# Designing a minibinder for a putative pterin-4-alpha-carbinolamine dehydratase

The target, from Spirochaetaceae: MDKLHMQQCKPCRGDEPALTQDEIELFLEQVPAWKLYQAQEGPRITRGFSFDDFSQALSFTDRVGQLAEQQGHHPRITTEWGKVEVSWWTHKISGLHTNDFIMASRTDKLYDEFSGAAS

The starting binder, 90 residues long: GYELEIIRHANGRPGLTLDLRYAAMRAFFREFYEGFIKQDADDSPEERERKWQLTMERAREILEKHGLKDARITIEYDPDAADDDDRRNQ

Structure prediction before any mutation:
């Protein structure tokens, strides 16, 4: 099985079941920096990312937006001075889908390349 | 609907909340980001503050241009770990 960040998002039908709690827990092991929380419409996963200033936070936000367009799955993003918080969920099923974890893993990879790569 | 929130912390620092599922939010962000006035490493504190004020003025103009009535500016305390000091007088 390919790592999550190498997988592609697939269209989600509105009648698909949301991931079960057991499935969510297994996926979270693959994206351990992400936290589950219960929003009004159902569960979401979220992670905060750190930066030196607002300009870098905006640049990361732009990169996440590009990823979302490429994969056809979009997040909620809060961008602050030195911090970006990204939340994934699947609106059609009011919950979590494998796509949300694929995007979380891809967001992690993007952050690693953005913040840690001197290359 | 859509959710757009412009957050201004009590120390003047900015924040944006964007739900990128909405085309209006993506359009706002693109125009905002293209017009954002970058701060330079050599900027004085006064110049950083000035550039920030211009950036926020631009954000308000873009919000008006796109008719985004749900946008708001919120003042919050900075939650940085800067102050765990026990204020004995409290």
């Amino acid at each position: 099985m390919d790592k999550l960040h190498m997988q592609q998002c697939k269209p989600c039908r509105g009648d698909e079941p949301a991931l079960t709690q057991d499935e969510i827990e297994l996926f979270l092991e693959q994206v351990p920096a992400w936290k589950l929380y219960q929003a009004q419409e159902g569960p979401r996963i979220t992670r905060g990312f750190s930066f030196d200033d607002f300009s870098q936070a905006l640049s990361f936000t732009d990169r996440v937006g590009q990823l979302a367009e490429q994969q056809g799955h979009h997040p909620r993003i809060t961008t602050e001075w030195g911090k970006v918080e990204v939340s994934w969920w699947t609106h059609k099923i009011s919950g979590l889908h494998t796509n949300d974890f694929i995007m979380a893993s891809r967001t992690d990879k993007l952050y690693d390349e953005f913040s840690g790569a001197a290359s | 609907g859509y959710e757009l929130e412009i957050i201004r912390h009590a120390n003047g620092r900015p924040g944006l909340t964007l739900d990128l599922r909405y085309a209006a939010m993506r359009a706002f962000f693109r125009e905002f980001y293209e017009g954002f006035i970058k701060q330079d490493a050599d900027d004085s504190p006064e110049e950083r503050e000035r550039k920030w004020q211009l950036t926020m003025e631009r954000a308000r103009e873009i919000l008006e241009k796109h008719g985004l009535k749900d946008a708001r500016i919120t003042i919050e305390y900075d939650p940085d770990a800067a102050d765990d000091d026990d204020r004995r007088n409290q």

In the starting design, the binder's second strand pairs with a target strand through Ile77 and Thr79. The binder's first helix lies against the target helix bearing Phe54, Leu58 and Asp62, while its loops reach target Pro75, Trp81 and His91. All structures and binding effects here are computed, not measured in a laboratory.

Each variant is made from, and compared with, the current lead, initially the starting binder. Mutations are always in the binder, as is any residue not marked as the target's.

## The paired strand and nearby loops

What verdict would you give E3H, P14L and L20E together? Unfavourable: predicted binding goes down, and the starting binder stays. The variant has no reliable docked position. Pro14 originally rests on target Phe54, and Leu20 on target Pro75 and Ile77, while Glu3 makes no steady contact. A charge on that nonpolar patch may be costly, but the three mutations cannot be separated.

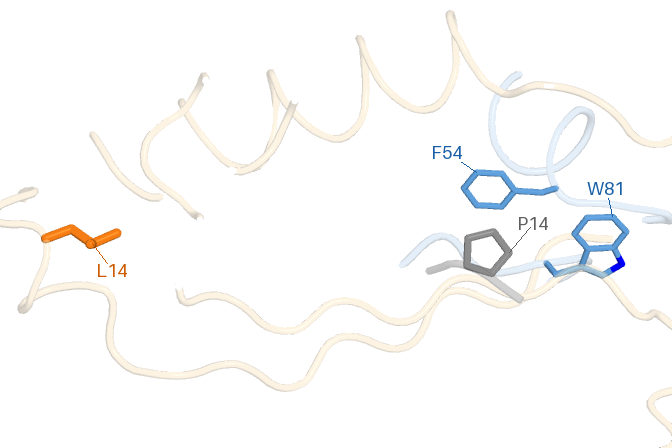
P14L near target Phe54 and Trp81, overlaid on the earlier pose, with the old side chain gray, the new one orange and target residues blue. Here and below, any dashes link polar atoms that lie close in one sampled model; only those that persist from model to model count as bonds in the text.

True or false: T17V, F36Y and A41K make a weaker binder. False, it is predicted to be stronger, and all three carry forward. Tyr36 keeps the phenylalanine's contacts with target Phe54, Ser55 and Leu58. Val17 gives up threonine's hydrogen bond to target Thr78, Lys41 makes no steady contact, and Arg30 gains a salt bridge to target Asp62. No single mutation can claim the gain.

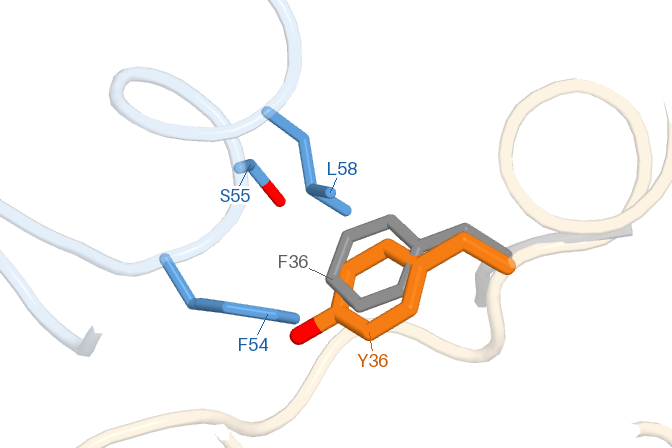
F36Y beside target Phe54, Ser55 and Leu58.

Do G15W and Y36I make the binder stick better? No, predicted binding is far worse, with no dependable pose. Gly15 sits close to target Phe54, Thr79 and Glu80, where tryptophan may not fit. Isoleucine also removes the ring that covers target Phe54 and Leu58, so either could be responsible.

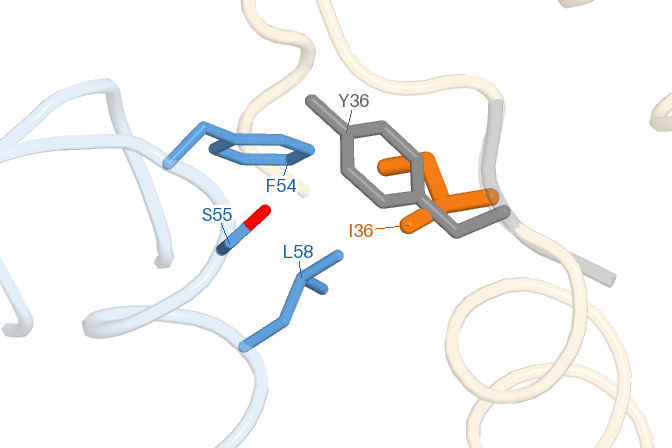
Y36I overlaid on the earlier pose, with target Phe54, Ser55 and Leu58.

## The helical face and its surroundings

How would L16I and F29E change engagement with the target? They are predicted to weaken it greatly, leaving the docking uncertain. In the lead, Leu16 makes a backbone hydrogen bond to target Thr79, and Phe29 lies across target Leu58, Thr61 and Asp62. Glutamate would trade that packing for a negative charge beside an aspartate, a plausible penalty, though L16I may contribute.

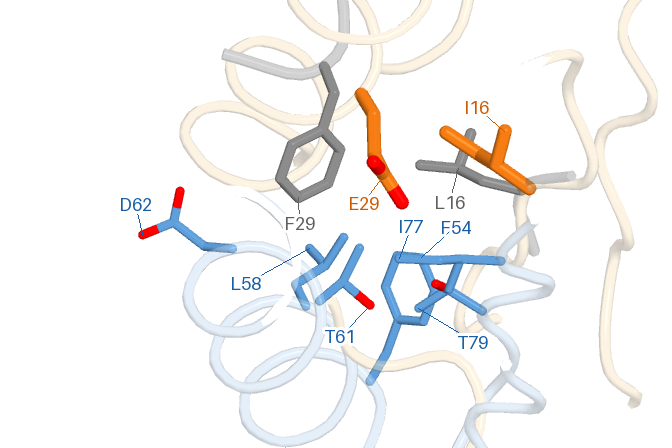
F29E and L16I overlaid on the earlier pose, with target Phe54, Leu58, Thr61, Asp62, Ile77 and Thr79.

Is E57R with A71I an upgrade over the current lead? No, it is a large predicted downgrade, and no clear binding arrangement emerges. Neither Glu57, in the second helix, nor Ala71, in a loop, steadily touches the target. Contacts do not explain this result, though the binder's own fold could be disturbed.

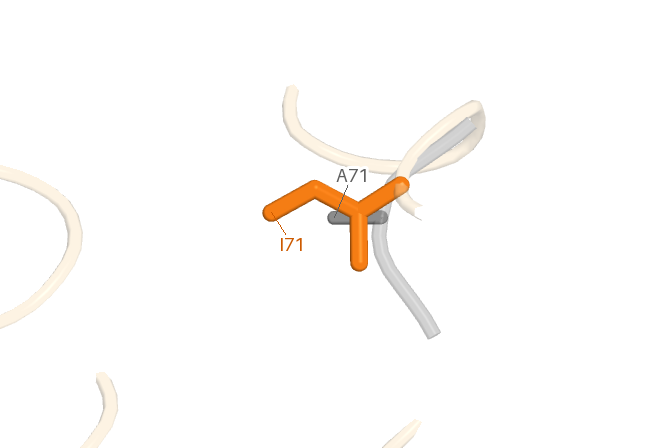
A71I, with no target residue near enough to draw.

What is your verdict on R21D, Y33P and K41D? Very unfavourable: predicted binding falls sharply and the pose becomes unreliable. Arg21 normally lies against target His74, Trp89 and His91, hydrogen bonding to the last, and aspartate has much less reach. Proline removes Tyr33's ring from target Leu58, Ser59 and Asp62 and may distort the helix. Lys41 has no steady contact to lose. The blame cannot be apportioned.

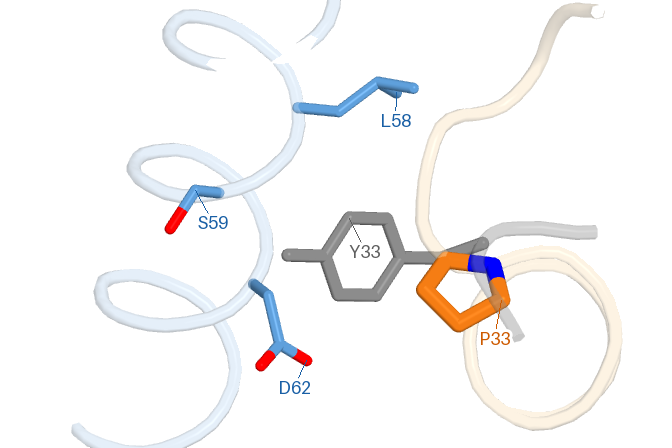
Y33P overlaid on the earlier pose, with target Leu58, Ser59 and Asp62.

True or false: E57R alone weakens binding. False, predicted binding strengthens, and this becomes the current lead. Arg57 makes no steady target contact, so the effect seems indirect: Tyr36 gains a hydrogen bond to target Ser55, and Lys41 settles against target Trp81. This points to A71I, alone or in combination, as the earlier pair's problem.

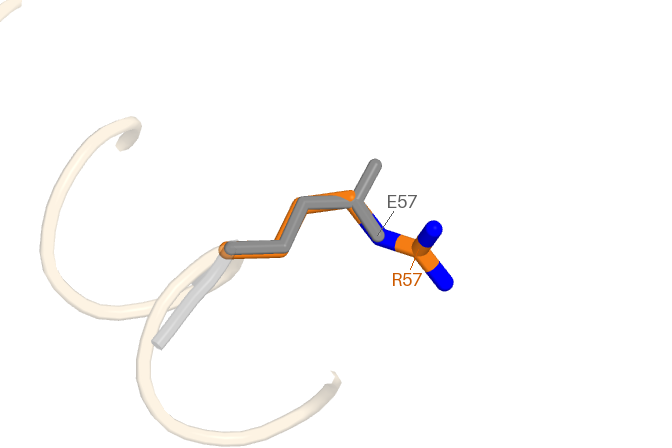
E57R, with no target residue within drawing distance.

## Along the strand to target Pro75

Do L16F and D80N improve the binder's hold? Yes, predicted binding improves greatly, and both carry forward. Phe16 keeps the backbone bond to target Thr79 and adds packing against target Phe54, a pairing that suits two aromatic rings. Val17 now rests on target Arg76, and Asp83 on target Trp81. Asn80 has no steady contact, so Phe16 is the likelier contributor, although it is not tested alone.

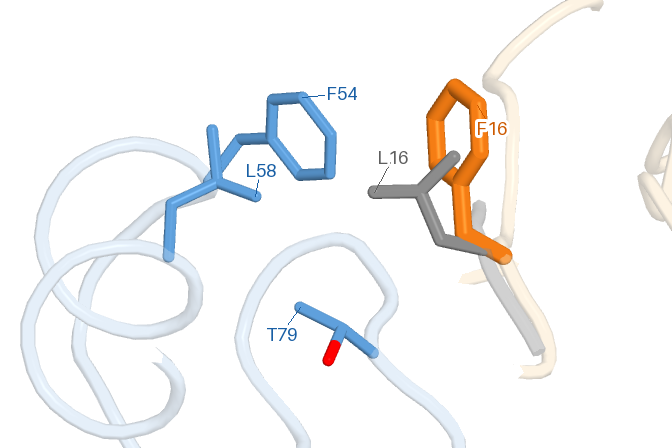
L16F with target Phe54, Leu58 and Thr79.

How would F16L, L20F and Q39F affect engagement? They weaken it greatly in the prediction. Leu16 loses the contact with target Phe54, as does the loop residue Phe39, which keeps only target Trp81. Phe20 reaches beyond leucine's footprint to target Thr61 and Gly65, but the Tyr36 hydrogen bond to target Ser55 disappears. Any of the three mutations could matter.

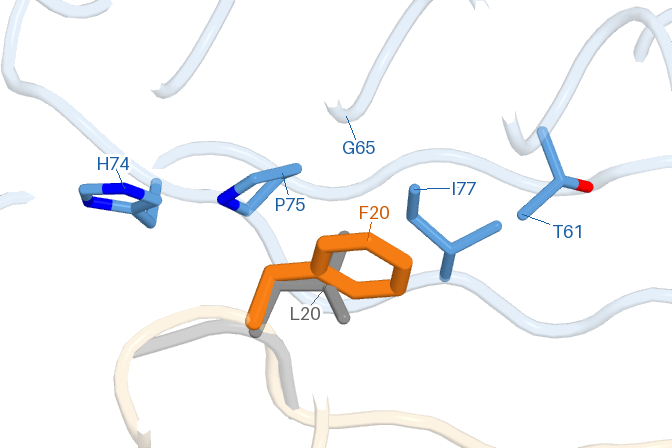
L20F among target Thr61, Gly65, His74, Pro75 and Ile77.

Is L20F by itself an upgrade? No, it is a steep predicted downgrade. The ring again reaches target Thr61 and Gly65 and keeps the backbone bond to target Pro75, but stops packing against that proline. Gln39 also loses target Phe54. A rigid ring probably fits this spot poorly, even though it touches more of the target.

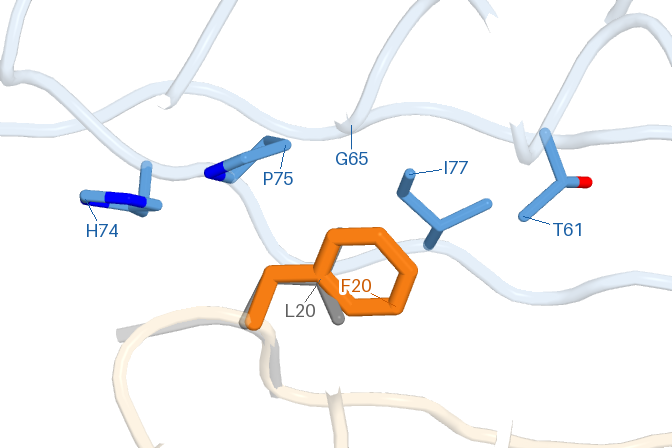
L20F alone, with target Thr61, Gly65, His74, Pro75 and Ile77.

## Around target Asp62 and the rim

What verdict does R30Y deserve? Strongly unfavourable: predicted binding drops a long way. In the current lead Arg30 has no steady contact, whereas Tyr30 packs against and hydrogen bonds to target Asp62. Asp83 loses target Trp81. Removing a positive charge near the target's aspartate might cost more than the new bond returns, but the contacts alone do not explain the drop.

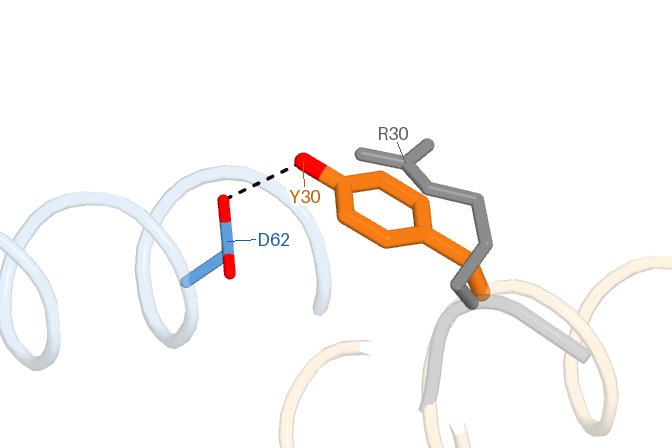
R30Y beside target Asp62, with the old binder overlaid on the new pose.

True or false: Y33L with Q39F gives a weaker binder. True, it is predicted to be much weaker, without a trustworthy pose. Leucine may cover target Leu58, Ser59 and Asp62 less fully than Tyr33 does. Phenylalanine replaces a flexible, polar Gln39 lying against target Phe54 and Trp81. Neither mutation is isolated.

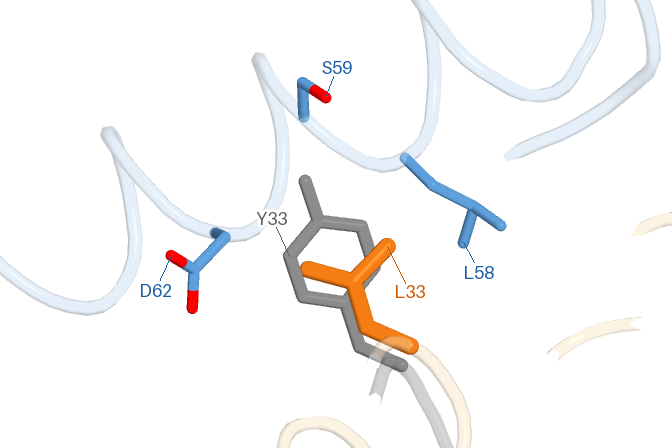
Y33L with target Leu58, Ser59 and Asp62.

Does K69T help the binder stick? No, predicted binding is far worse. Neither lysine nor threonine at this loop position steadily touches the target, yet Arg21 loses target His74 and Asp83 loses target Trp81. An indirect effect through loop shape or charge is possible, but the cause is unclear.

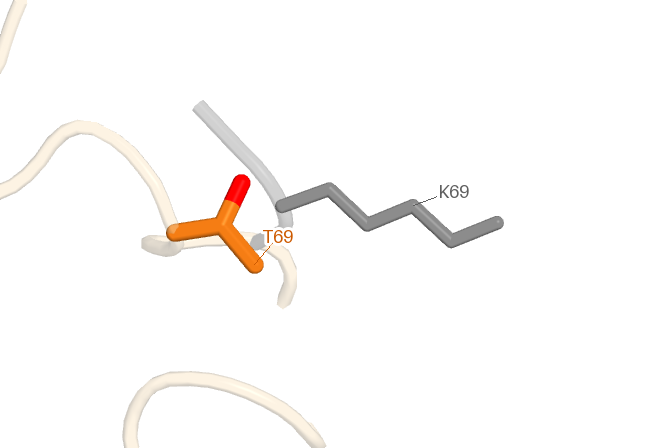
K69T, with no target residue close enough to show.

What would T55F and E76R do to engagement? They leave predicted engagement about unchanged, so the lead stays. From positions previously out of contact, Phe55 just grazes target Phe54 and the binder's Arg76 grazes target Thr78. Phe16 shifts from target Phe54 to target Leu58 and Thr79, and Tyr36 also loses target Phe54. These exchanges may roughly cancel. Asp83 leaves target Trp81 here too, so that loss is a poor explanation for the earlier drops.

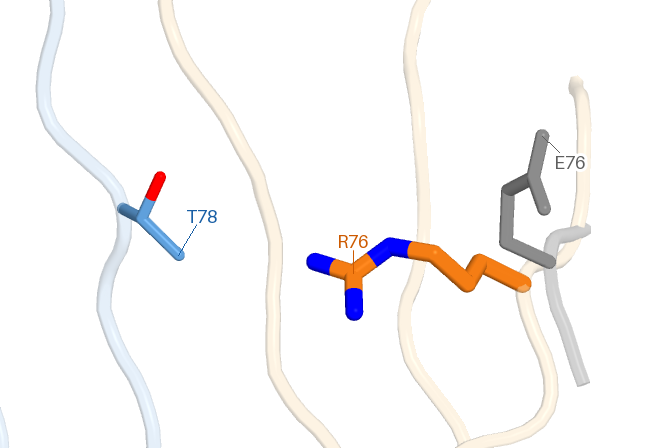
E76R near target Thr78.

Is the combination of I7T, F29L and A82F an upgrade? No, it is a major predicted downgrade, with no convincing docked position. Ile7 only brushes target Thr78, and Ala82 has no steady contact. Leucine stays hydrophobic but may not span target Leu58, Thr61 and Asp62 as Phe29 does. The other two mutations could instead be upsetting the fold.

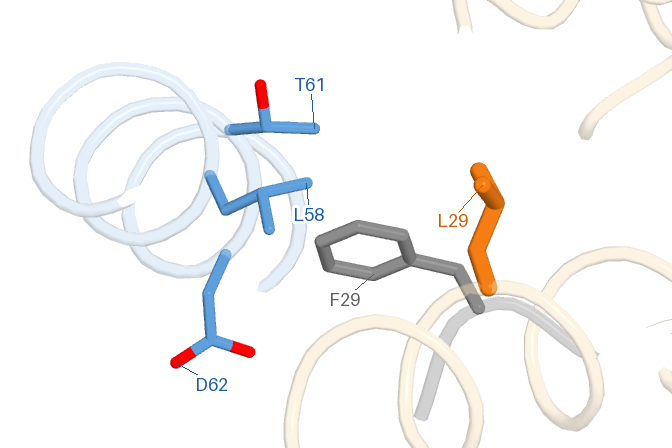
F29L overlaid on the earlier pose, with target Leu58, Thr61 and Asp62.

## The patches at target Pro75 and Phe54

How would you judge L20F with A23E? Very unfavourable: computed binding goes far down. Phe20 retains leucine's contacts with target His74, Pro75 and Ile77 and adds target Thr61 and Gly65, while position 23 stays out of contact. L20F alone is already costly, and Glu23 does not rescue it.

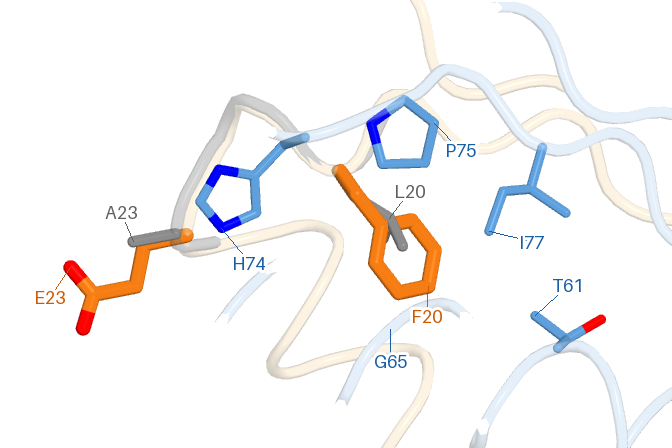
L20F and A23E, with target Thr61, Gly65, His74, Pro75 and Ile77.

True or false: L20M and K41R weaken binding. False, predicted binding barely shifts, and neither is kept. Met20 holds target Pro75 and Ile77 but loses target His74. Arg41 stays on target Trp81 and adds a hydrogen bond to the backbone of target Asp52, while Val17 loses target Thr78. Flexible, nonpolar methionine seems tolerated, though Arg41 could be masking a cost.

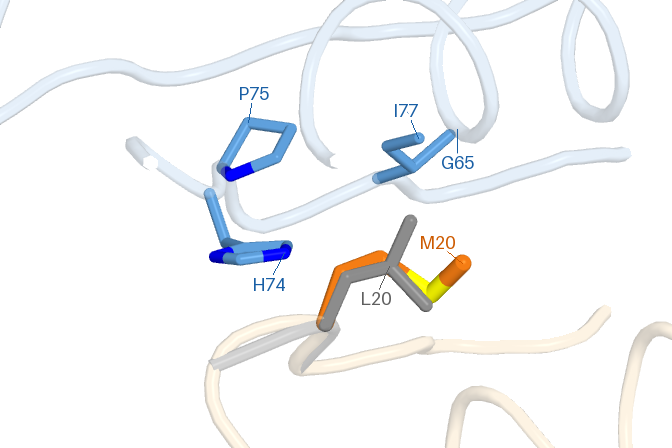
L20M with target Gly65, His74, Pro75 and Ile77.

Do G12A and F16L make the binder stick better? No, predicted binding is much worse, and the binder shifts on the target. Leu16 keeps its backbone bond to target Thr79 but loses target Phe54, as does Gln39. His9 loses its hydrogen bond to target Glu80, and Lys41 leaves target Trp81. This fits a preference for a ring at position 16, although Ala12, itself out of contact, may strain a backbone suited to glycine.

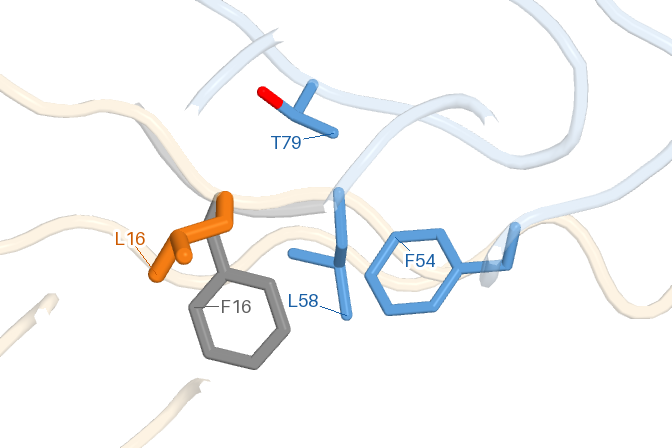
F16L with target Phe54, Leu58 and Thr79.

How would R13Y and L20R change engagement? They are predicted to weaken it severely, and no reliable pose remains. Tyrosine removes the positive side chain lying on target Trp81, while arginine brings a long, charged one to target Pro75 and Ile77. The latter echoes L20E, though neither charge is tested alone.

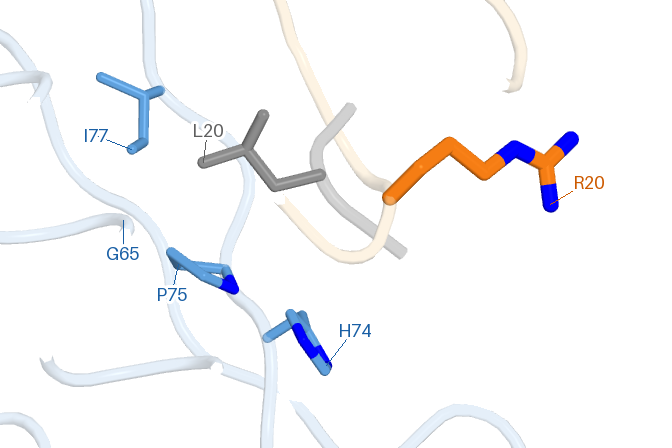
L20R overlaid on the earlier pose, with target Gly65, His74, Pro75 and Ile77.

## What this target wants from a binder

The best design carries L16F, T17V, F36Y, A41K, E57R and D80N. It has a confidently modelled interface and far better predicted binding than the start.

Its sequence: GYELEIIRHANGRPGFVLDLRYAAMRAFFREFYEGYIKQDKDDSPEERERKWQLTMRRAREILEKHGLKDARITIEYDPNAADDDDRRNQ

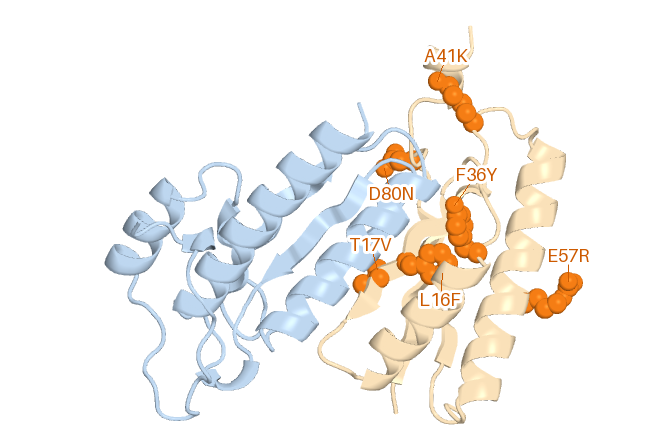
The whole final complex, with the target pale blue, the binder pale orange and side chains that differ from the start as orange spheres.

The predictions favor backbone pairing from binder positions 16, 18 and 20 to target Thr79, Ile77 and Pro75. They favor aromatic side chains over the target's helix: Phe16 on target Phe54, Phe29 and Tyr33 across target Leu58 and Asp62, and Tyr36 by target Ser55. Position 20 suits leucine, or perhaps methionine. At the edges, the favored design places Arg21 on target His91, Arg26 in a salt bridge with target Glu69, and Arg13, Gln39 and Lys41 around target Trp81.

The clearest things to avoid are a ring at position 20, tyrosine for Arg30 and threonine for Lys69. With less certainty, because the mutations come in groups, the predictions disfavor charge at positions 20 and 29, bulk at Gly15, and removal of the interface's aromatic rings. They also favor arginine over glutamate at position 57, so residues away from the target deserve attention, and extra contacts alone do not ensure better predicted binding.